Student: Which surface of ependymin, from Carangaria, does this nanobody cover?

The target sequence is: MRALVLLACLSVGCLAQRPQKCTSPPLLTGSLSVSTASEKLTAFAKYSYDALGQRIRLRQFGSYNNKTFHLDLLLLYRQGVMYKINYRNQTCCKKPLDVAFHPLAIPQNASLLGQVVLGSSSGPGQGVLVNSWAGELQMRKGKAKYMSTVTEFGCVPVSTLFHTSRSGWVVTSFFNNVIGLLDPGQLIPPAFCKGAQLEAMDGEDPVNFYSLF

The starting nanobody is: EVQLVESGGGLVQPGGSLRLSCAASGVTFPFSFAGWFRQAPGKGREFVATHFKEGDTERTNYADSVKGRFTISRDNAGNSVYLQMNSLRAEDTAVYYCLFKAHDGYGLGRSYDYWGQGTQVTVSS

The two are predicted to dock like this:
């Protein structure tokens, strides 16, 4: 009786172990790359992500429409402002944020495409178990298809693909990810930004990464 | 085609009040972001107030020069924005412009700016 109950509990535990939709760690530091064919965008960024304070820092460089760029953004969603920071000139442009904070997460309407091991499953530390999810997000003009791959343990982002009729496929790869904030000072505006007034909306740079979140 | 029309401007004495309205027509989607900007003669266009609402997120921002005197608000449909201006001063004299911004969704696309034609506010004895 007792042995059968123990065996039944172990069996039920194994059967109940399915991939679940998840949210990324609330504090992340790392790097990412973004590319789109339709916008001729290729960029790399170092990022700091704080979902608790709704703050993102993106220090990025790349090519857009065959023109190189460097862009240092601090997005403070609770305050509804974004700082465009230039340390070379010690200048700062303060602009309103016109988007809500969206945590890095697998949407509730996602379908599991599969679970795989990157590397080897022959022993501990030999591979990383990842889940790939797909679905659609409702947008102002139609729907966006997405595919997101995250780690099973920790829900750390690996890649995100979005397809919209306007942008085509937007491919984001995450790497060098560390749970936590390696430099919390990255999420505070530099002192030379404190006097900045919100600017008139003269238009956004076409190369804009913060919408990835 | 989206069109924005400001109204409610005029001449008022110092200390008086005005209420500006801006209505968007030709829209197929509600706007998440709305704001008021102003331009005095010989100066650049400056920020006055902004309102953002998307889902459970709602944010307002005011220029320091108007905090406590001006209040931005929206109608429930989100296609009209208002600016209640109290305790008006001579330095508030300007052409006031409304702005609506829209995104394709979740900020993944481009934002689109829609500006009104402007309404004159004159604060003078």
């Amino acid at each position: 009786m007792r042995a059968l109950v123990l065996l039944a509990c172990l069996s039920v535990g194994c059967l109940a172990q399915r991939p679940q939709k998840c949210t990324s760690p609330p504090l992340l530091t790392g790097s990412l790359s973004v590319s789109t064919a339709s916008e001729k965008l290729t960029a790399f960024a170092k990022y700091s992500y704080d979902a608790l304070g709704q703050r993102i820092r993106l220090r990025q460089f790349g090519s857009y429409n065959n023109k190189t760029f460097h862009l240092d953004l601090l997005l403070l969603y609770r305050q509804g402002v974004m700082y465009k920071i230039n340390y070379r000139n010690q200048t700062c442009c303060k602009k309103p944020l016109d988007v809500a904070f969206h945590p890095l997460a697998i949407p509730q309407n996602a379908s599991l495409l599969g679970q795989v091991v990157l590397g080897s499953s022959s022993g501990p530390g030999q591979g990383v178990l990842v889940n790939s999810w797909a679905g659609e997000l409702q947008m102002r003009k139609g729907k966006a298809k997405y595919m997101s791959t995250v780690t099973e343990f920790g829900c750390v982002p690996v890649s995100t693909l979005f397809h919209t009729s306007r942008s085509g496929w937007v491919v984001t790869s995450f790497f060098n990810n560390v749970i936590g904030l390696l430099d919390p000072g990255q999420l505070i505006p530099p002192a030379f930004c404190k006097g900045a007034q919100l600017e008139a909306m003269d238009g956004e740079d076409p190369v804009n990464f913060y919408s990835l979140f | 085609e989206v069109q924005l029309v400001e109204s409610g401007g005029g001449l008022v004495q110092p200390g008086g009040s005005l209420r500006l309205s801006c209505a968007a027509s030709g829209v197929t989607f509600p706007f998440s972001f709305a704001g008021w900007f102003r331009q005095a003669p010989g100066k650049g266009r400056e920020f006055v107030a902004t309102h953002f609402k998307e889902g459970d997120t709602e944010r307002t921002n005011y220029a320091d020069s108007v905090k406590g005197r001006f209040t931005i608000s929206r109608d429930n449909a989100g296609n009209s924005v208002y600016l209640q201006m109290n305790s008006l001063r001579a330095e508030d004299t300007a052409v006031y412009y409304c702005l609506f911004k829209a995104h394709d969704g979740y900020g993944l696309g481009r934002s689109y700016d829609y500006w009104g034609q402007g309404t004159q506010v004159t604060v003078s004895s």

Tutor: Mostly loops. Numbering each chain sequentially, the site includes target Y77 to G80, P96 to H102, M139, R140, R166 and L198 to M201. All structures and effects here are computed, and none is confirmed by experiment.

Student: What does the first step, G107A+S111F in the binder's CDR3, do?

Tutor: Computed binding goes down sharply, leaving no reliable pose. G107 only grazed target V99 and S211, and S111 target D98. The loop may need glycine's flexibility or lack room for larger side chains.

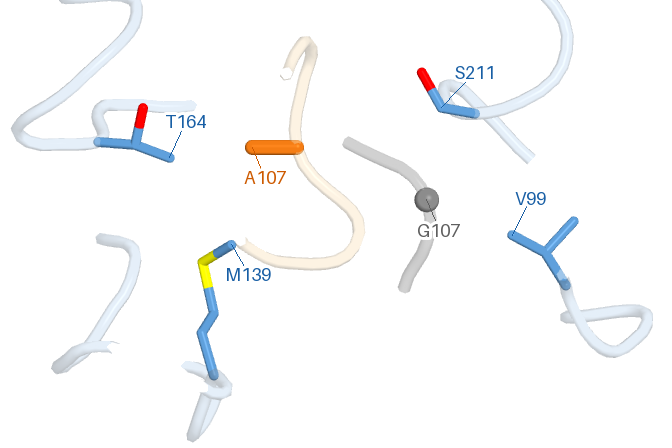
G107A overlaid on the earlier pose near target V99 and S211, with the old side chain gray, the new orange and target residues blue. These views use one predicted model apiece and draw its polar contacts as dashes; the text follows the consensus of the predictions, so the two can differ.

Student: And F33M+D104N, in CDR1 and CDR3?

Tutor: The pair is predicted to be very harmful. F33 lay against target P96 and D98, while D104 touched target M139 and shared a backbone hydrogen bond with R140. A ring and a negative charge go together, and without a trustworthy pose their effects are unclear.

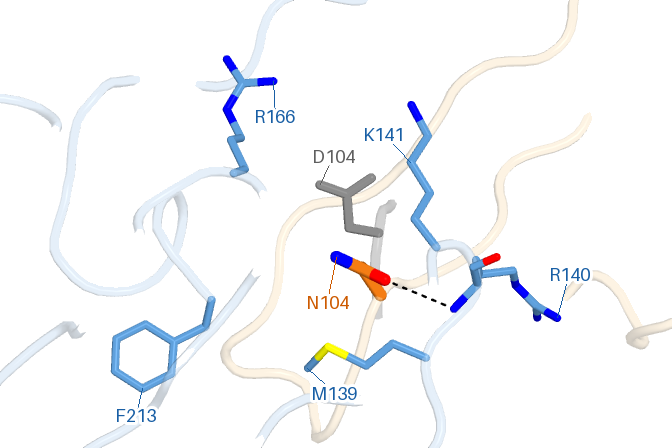
D104N beside target M139, R140 and K141.

Student: What about E54V+H103R, in CDR2 and CDR3?

Tutor: By the model, it is far less likely to bind, and its placement is uncertain. E54 hydrogen-bonded to target H102, and H103 to target D98. Valine cannot replace the first bond, and arginine may be too long for the second.

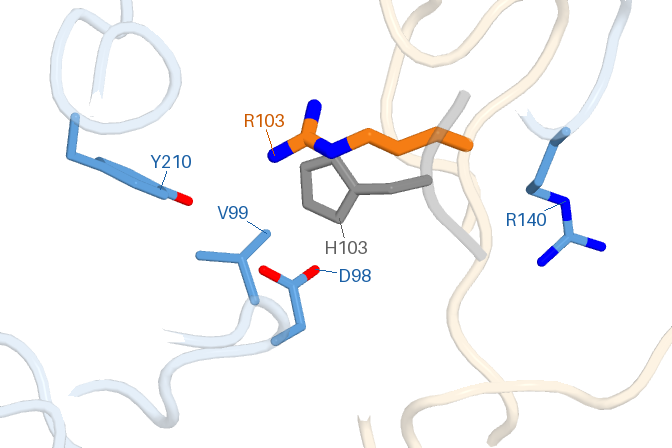
H103R overlaid on the earlier pose near target D98 and V99.

Student: Next is D104S+R110V, both in CDR3.

Tutor: The predicted effect is strongly negative, with no dependable pose. Valine removes a like charge near target R166, but also R110's packing there, and serine removes an acid near target R140.

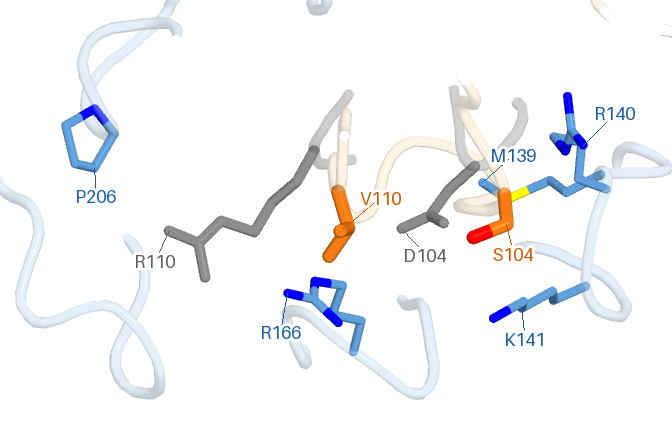
D104S+R110V overlaid on the earlier pose near target R140 and R166.

Student: How does F33K+R110E fare?

Tutor: It is predicted to be severely deleterious, and the model cannot settle on a pose. Glutamate might complement target R166, and lysine target D98, but lysine gives up the ring against target P96. Charge matching alone seems insufficient.

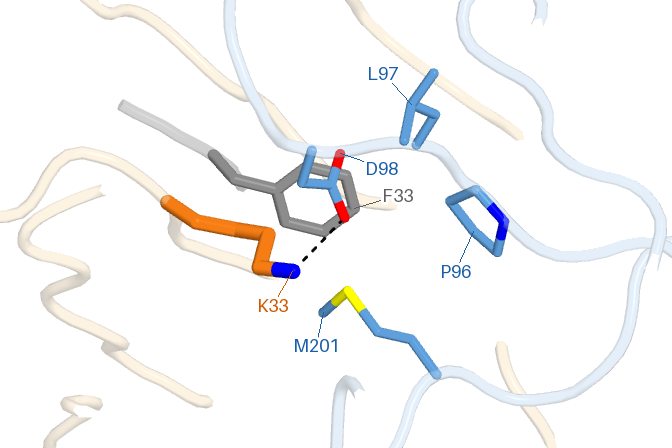
F33K beside target P96 and D98.

Student: What of F29W+Y106R, in CDR1 and CDR3?

Tutor: Computed binding goes up, making this the baseline. W29 keeps the contact with target R140, and R106 those with target H102 and L137. Binder T50 gains target P96, while binder A102 loosens from R140. Tryptophan's broader ring may suit arginine, though neither mutation is tested alone.

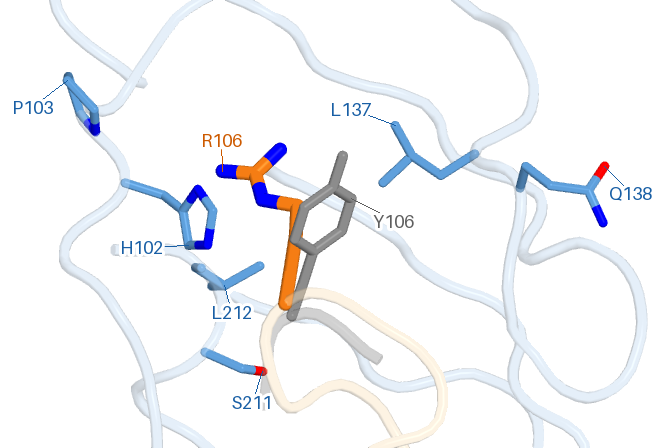
Y106R beside target H102 and L137.

Student: Then A102L+S111T, in CDR3?

Tutor: The predicted effect is negative. Leucine rests on target R140, which alanine only brushed, and T111 stays peripheral like serine. Binder D104 loses target M139, so the added bulk may displace the loop.

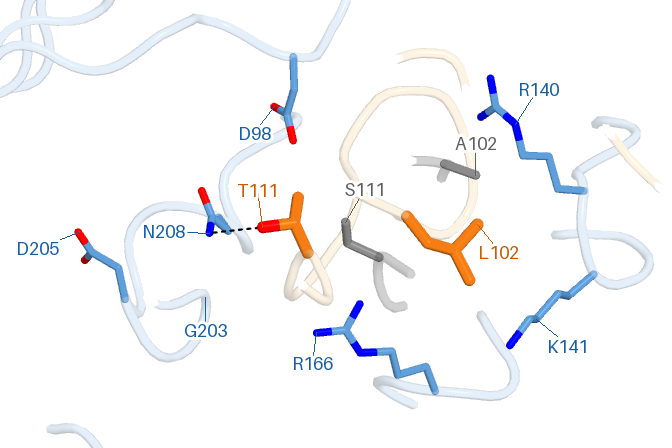
A102L+S111T near target D98, R140 and R166.

Student: And F33T+G105E, in CDR1 and CDR3?

Tutor: This variant is less likely to bind, by the model. T33 trades target P96 for M201, and E105 finds no lasting partner where glycine skimmed target M139. Binder K101 and H103 lose their polar bonds to target D98, suggesting the ring may support that cluster.

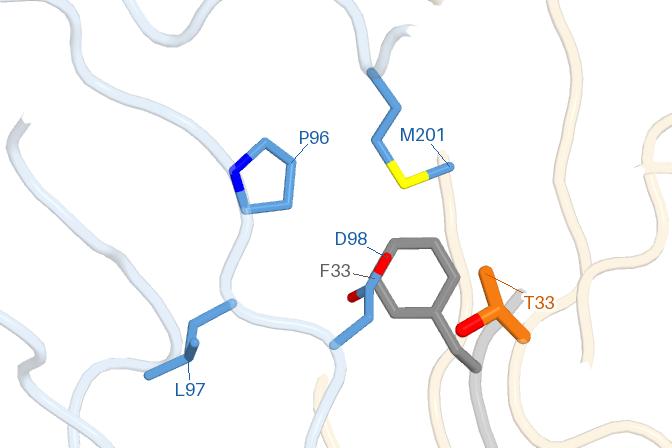
F33T beside target P96, D98 and M201.

Student: What happens with L99T+G109F, in CDR3?

Tutor: Computed binding goes down. Position 99 has no steady contact either way. F109 reaches target V34, T36, L41 and V170, but glycine's backbone hydrogen bond to target N208 disappears, as do the binder's T50 and D104 contacts with P96 and M139. The new packing may cost the existing fit.

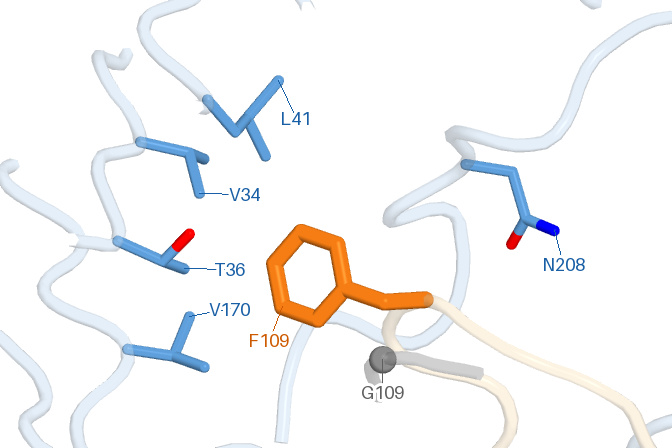
G109F near target V34, T36, L41 and V170, with the old binder overlaid on the new pose.

Student: What about L99H+S111F?

Tutor: It is predicted to be neutral, and the baseline stays. H99 also lacks a stable partner, and F111 merely grazes target D98, though binder K101 stops packing there. This tolerance points toward G107A as the first step's problem, albeit in a different background.

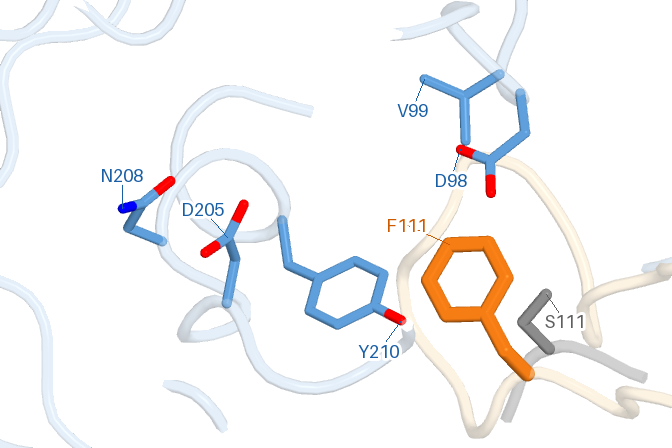
S111F near target D98 and N208.

Student: How about K101L+G105R, in CDR3?

Tutor: This is predicted to be highly deleterious. Leucine keeps lysine's packing on target D98 and M201 but cannot form its salt bridge to D98. R105 meets target M139, while binder R59 loses a hydrogen bond to target V99. The missing charge is a plausible cause.

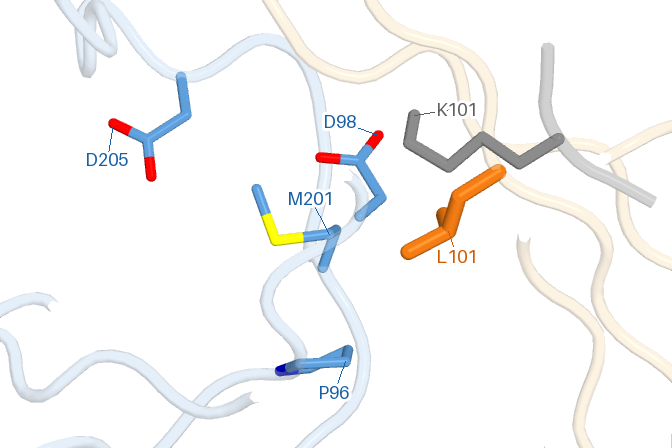
K101L beside target D98 and M201.

Student: And R59Q+D104L, in CDR2 and CDR3?

Tutor: The pair is predicted to be harmful. R59 hydrogen-bonded to the backbone of target Y77, L97 and V99, whereas the shorter glutamine bonds only to R78's. L104 exchanges target M139 for K141 and a backbone bond with R140. Arginine's reach probably matters.

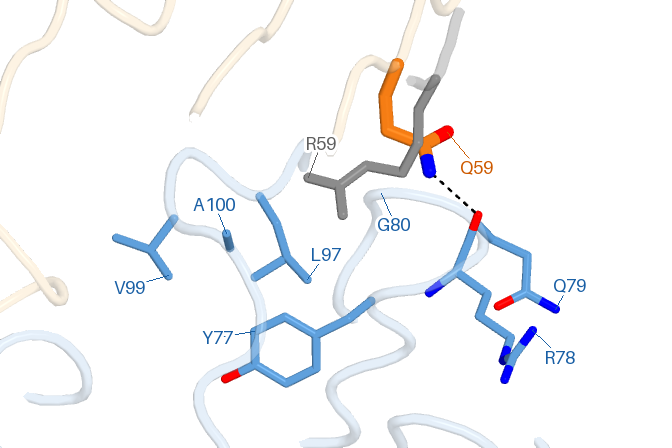
R59Q among target Y77, R78, L97 and V99.

Student: Next is S32D+K101R, in CDR1 and CDR3.

Tutor: This is predicted to be beneficial and becomes the baseline. Serine hardly touched target R140, but aspartate forms a salt bridge with it. R101 preserves the bridge to target D98, and binder F33 and F37 gain target M201. Complementary charges at both sites may explain the gain.

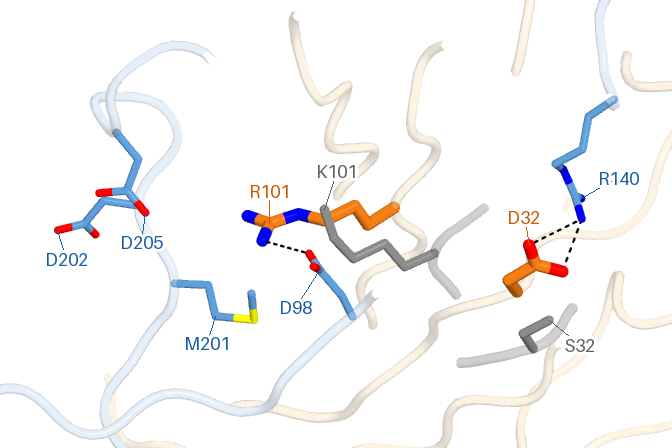
S32D+K101R beside target R140, D98 and M201.

Student: What does T57V+D113K do, in CDR2 and CDR3?

Tutor: Computed binding goes down steeply. Valine touches target A100 as threonine did. K113 hydrogen-bonds to the backbone of target G203, which aspartate only skirted. Binder D32, F33 and F47 lose packing on target R140, M201 and P96 respectively, but the mutated residues' own contacts do not explain the drop.

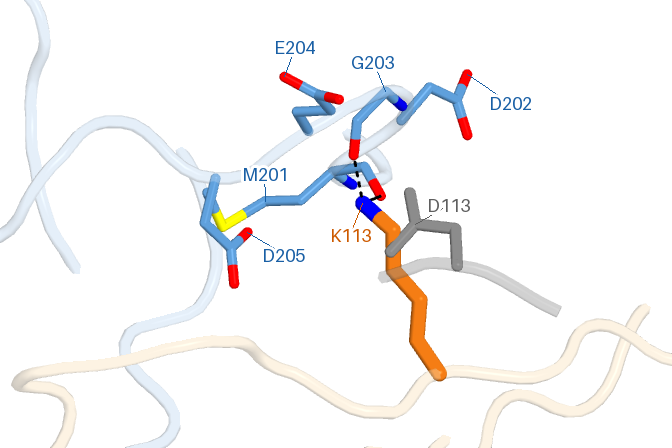
D113K near target D202 and G203.

Student: And F31Y+Y112L, in CDR1 and CDR3?

Tutor: The model makes this less likely to bind. Position 31 stays off the target, and L112 touches target R166 as tyrosine did. Binder F37 loses target M201. An aromatic ring may suit arginine better, but the contacts leave that open.

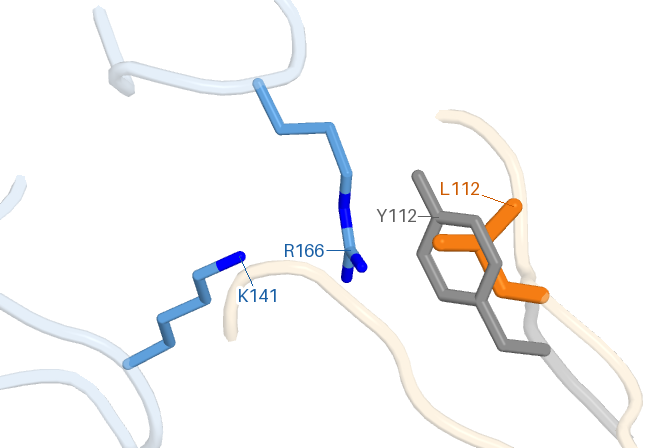
Y112L near target K141 and R166.

Student: What about F52L+D113K, in CDR2 and CDR3?

Tutor: The predicted effect is positive, so both carry forward. Leucine keeps target V99 and A100 while releasing D98. K113 hydrogen-bonds to the backbone of target M201 and G203, an acidic neighborhood that plausibly favors lysine. Since D113K was in the T57V step too, its partner matters: T57V may hurt, F52L may help, or both.

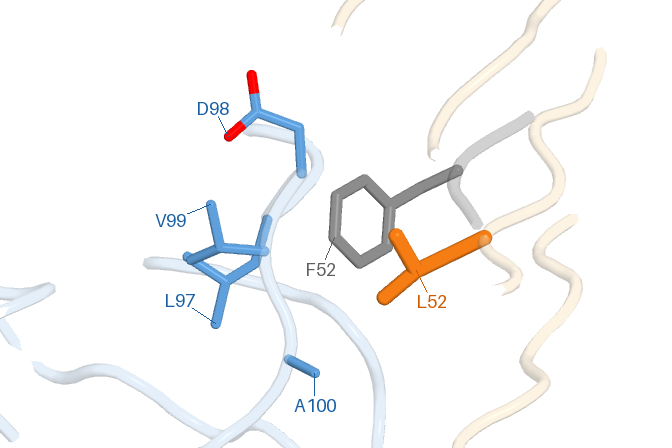
F52L beside target D98, V99 and A100.

Student: And A102W+H103Q, in CDR3?

Tutor: It is predicted to be very harmful. Tryptophan adds target K141 to alanine's R140 contact, but Q103 keeps only target V99, losing histidine's hydrogen bond to D98. Binder D104 also loses a salt bridge to R140. Crowding and the lost bonds could both contribute.

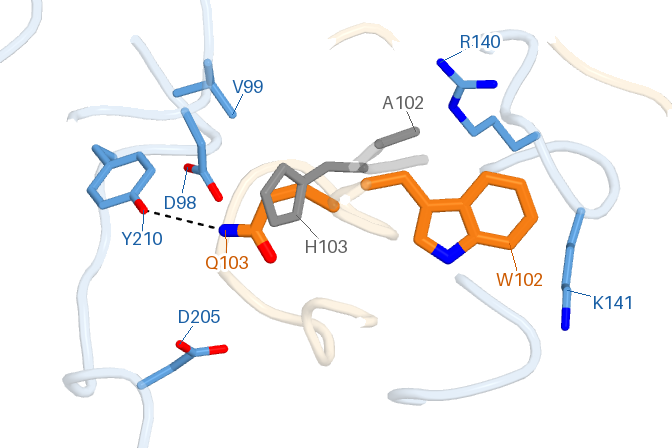
A102W+H103Q near target D98, V99, R140 and K141.

Student: Which design comes out best overall?

Tutor: The one carrying F29W+S32D+F52L+K101R+Y106R+D113K. Its predicted binding is far above the start's, with a confidently modelled interface.

Its sequence is: EVQLVESGGGLVQPGGSLRLSCAASGVTWPFDFAGWFRQAPGKGREFVATHLKEGDTERTNYADSVKGRFTISRDNAGNSVYLQMNSLRAEDTAVYYCLFRAHDGRGLGRSYKYWGQGTQVTVSS

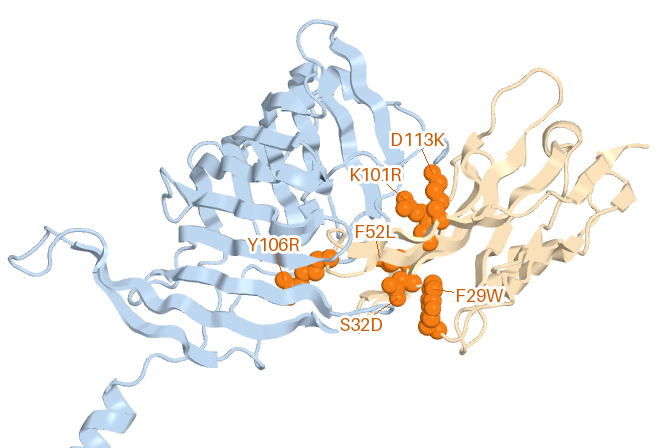
The final complex, with the target pale blue, the binder pale orange and side chains that differ from the start as orange spheres.

Student: So what does this target want from a binder?

Tutor: Paired mutations blur the credit, but the predictions favor a positive charge at binder 101 and histidine at 103 for target D98. Around target R140, they favor acids at binder 32 and 104 and aromatics at 29 and 112. Long, basic binder R59 and K113 supply hydrogen bonds to the target's backbone, and binder E54 bonds to target H102.

Hydrophobic packing comes from binder F33 and F37 on target M201, F47 on P96 and L198, L52 on V99 and A100, and L108 on F162 and V170. Binder R106 lies against target L137.

The predictions argue against enlarging binder A102, replacing the CDR3 glycines or F33, and giving up established polar bonds for extra packing.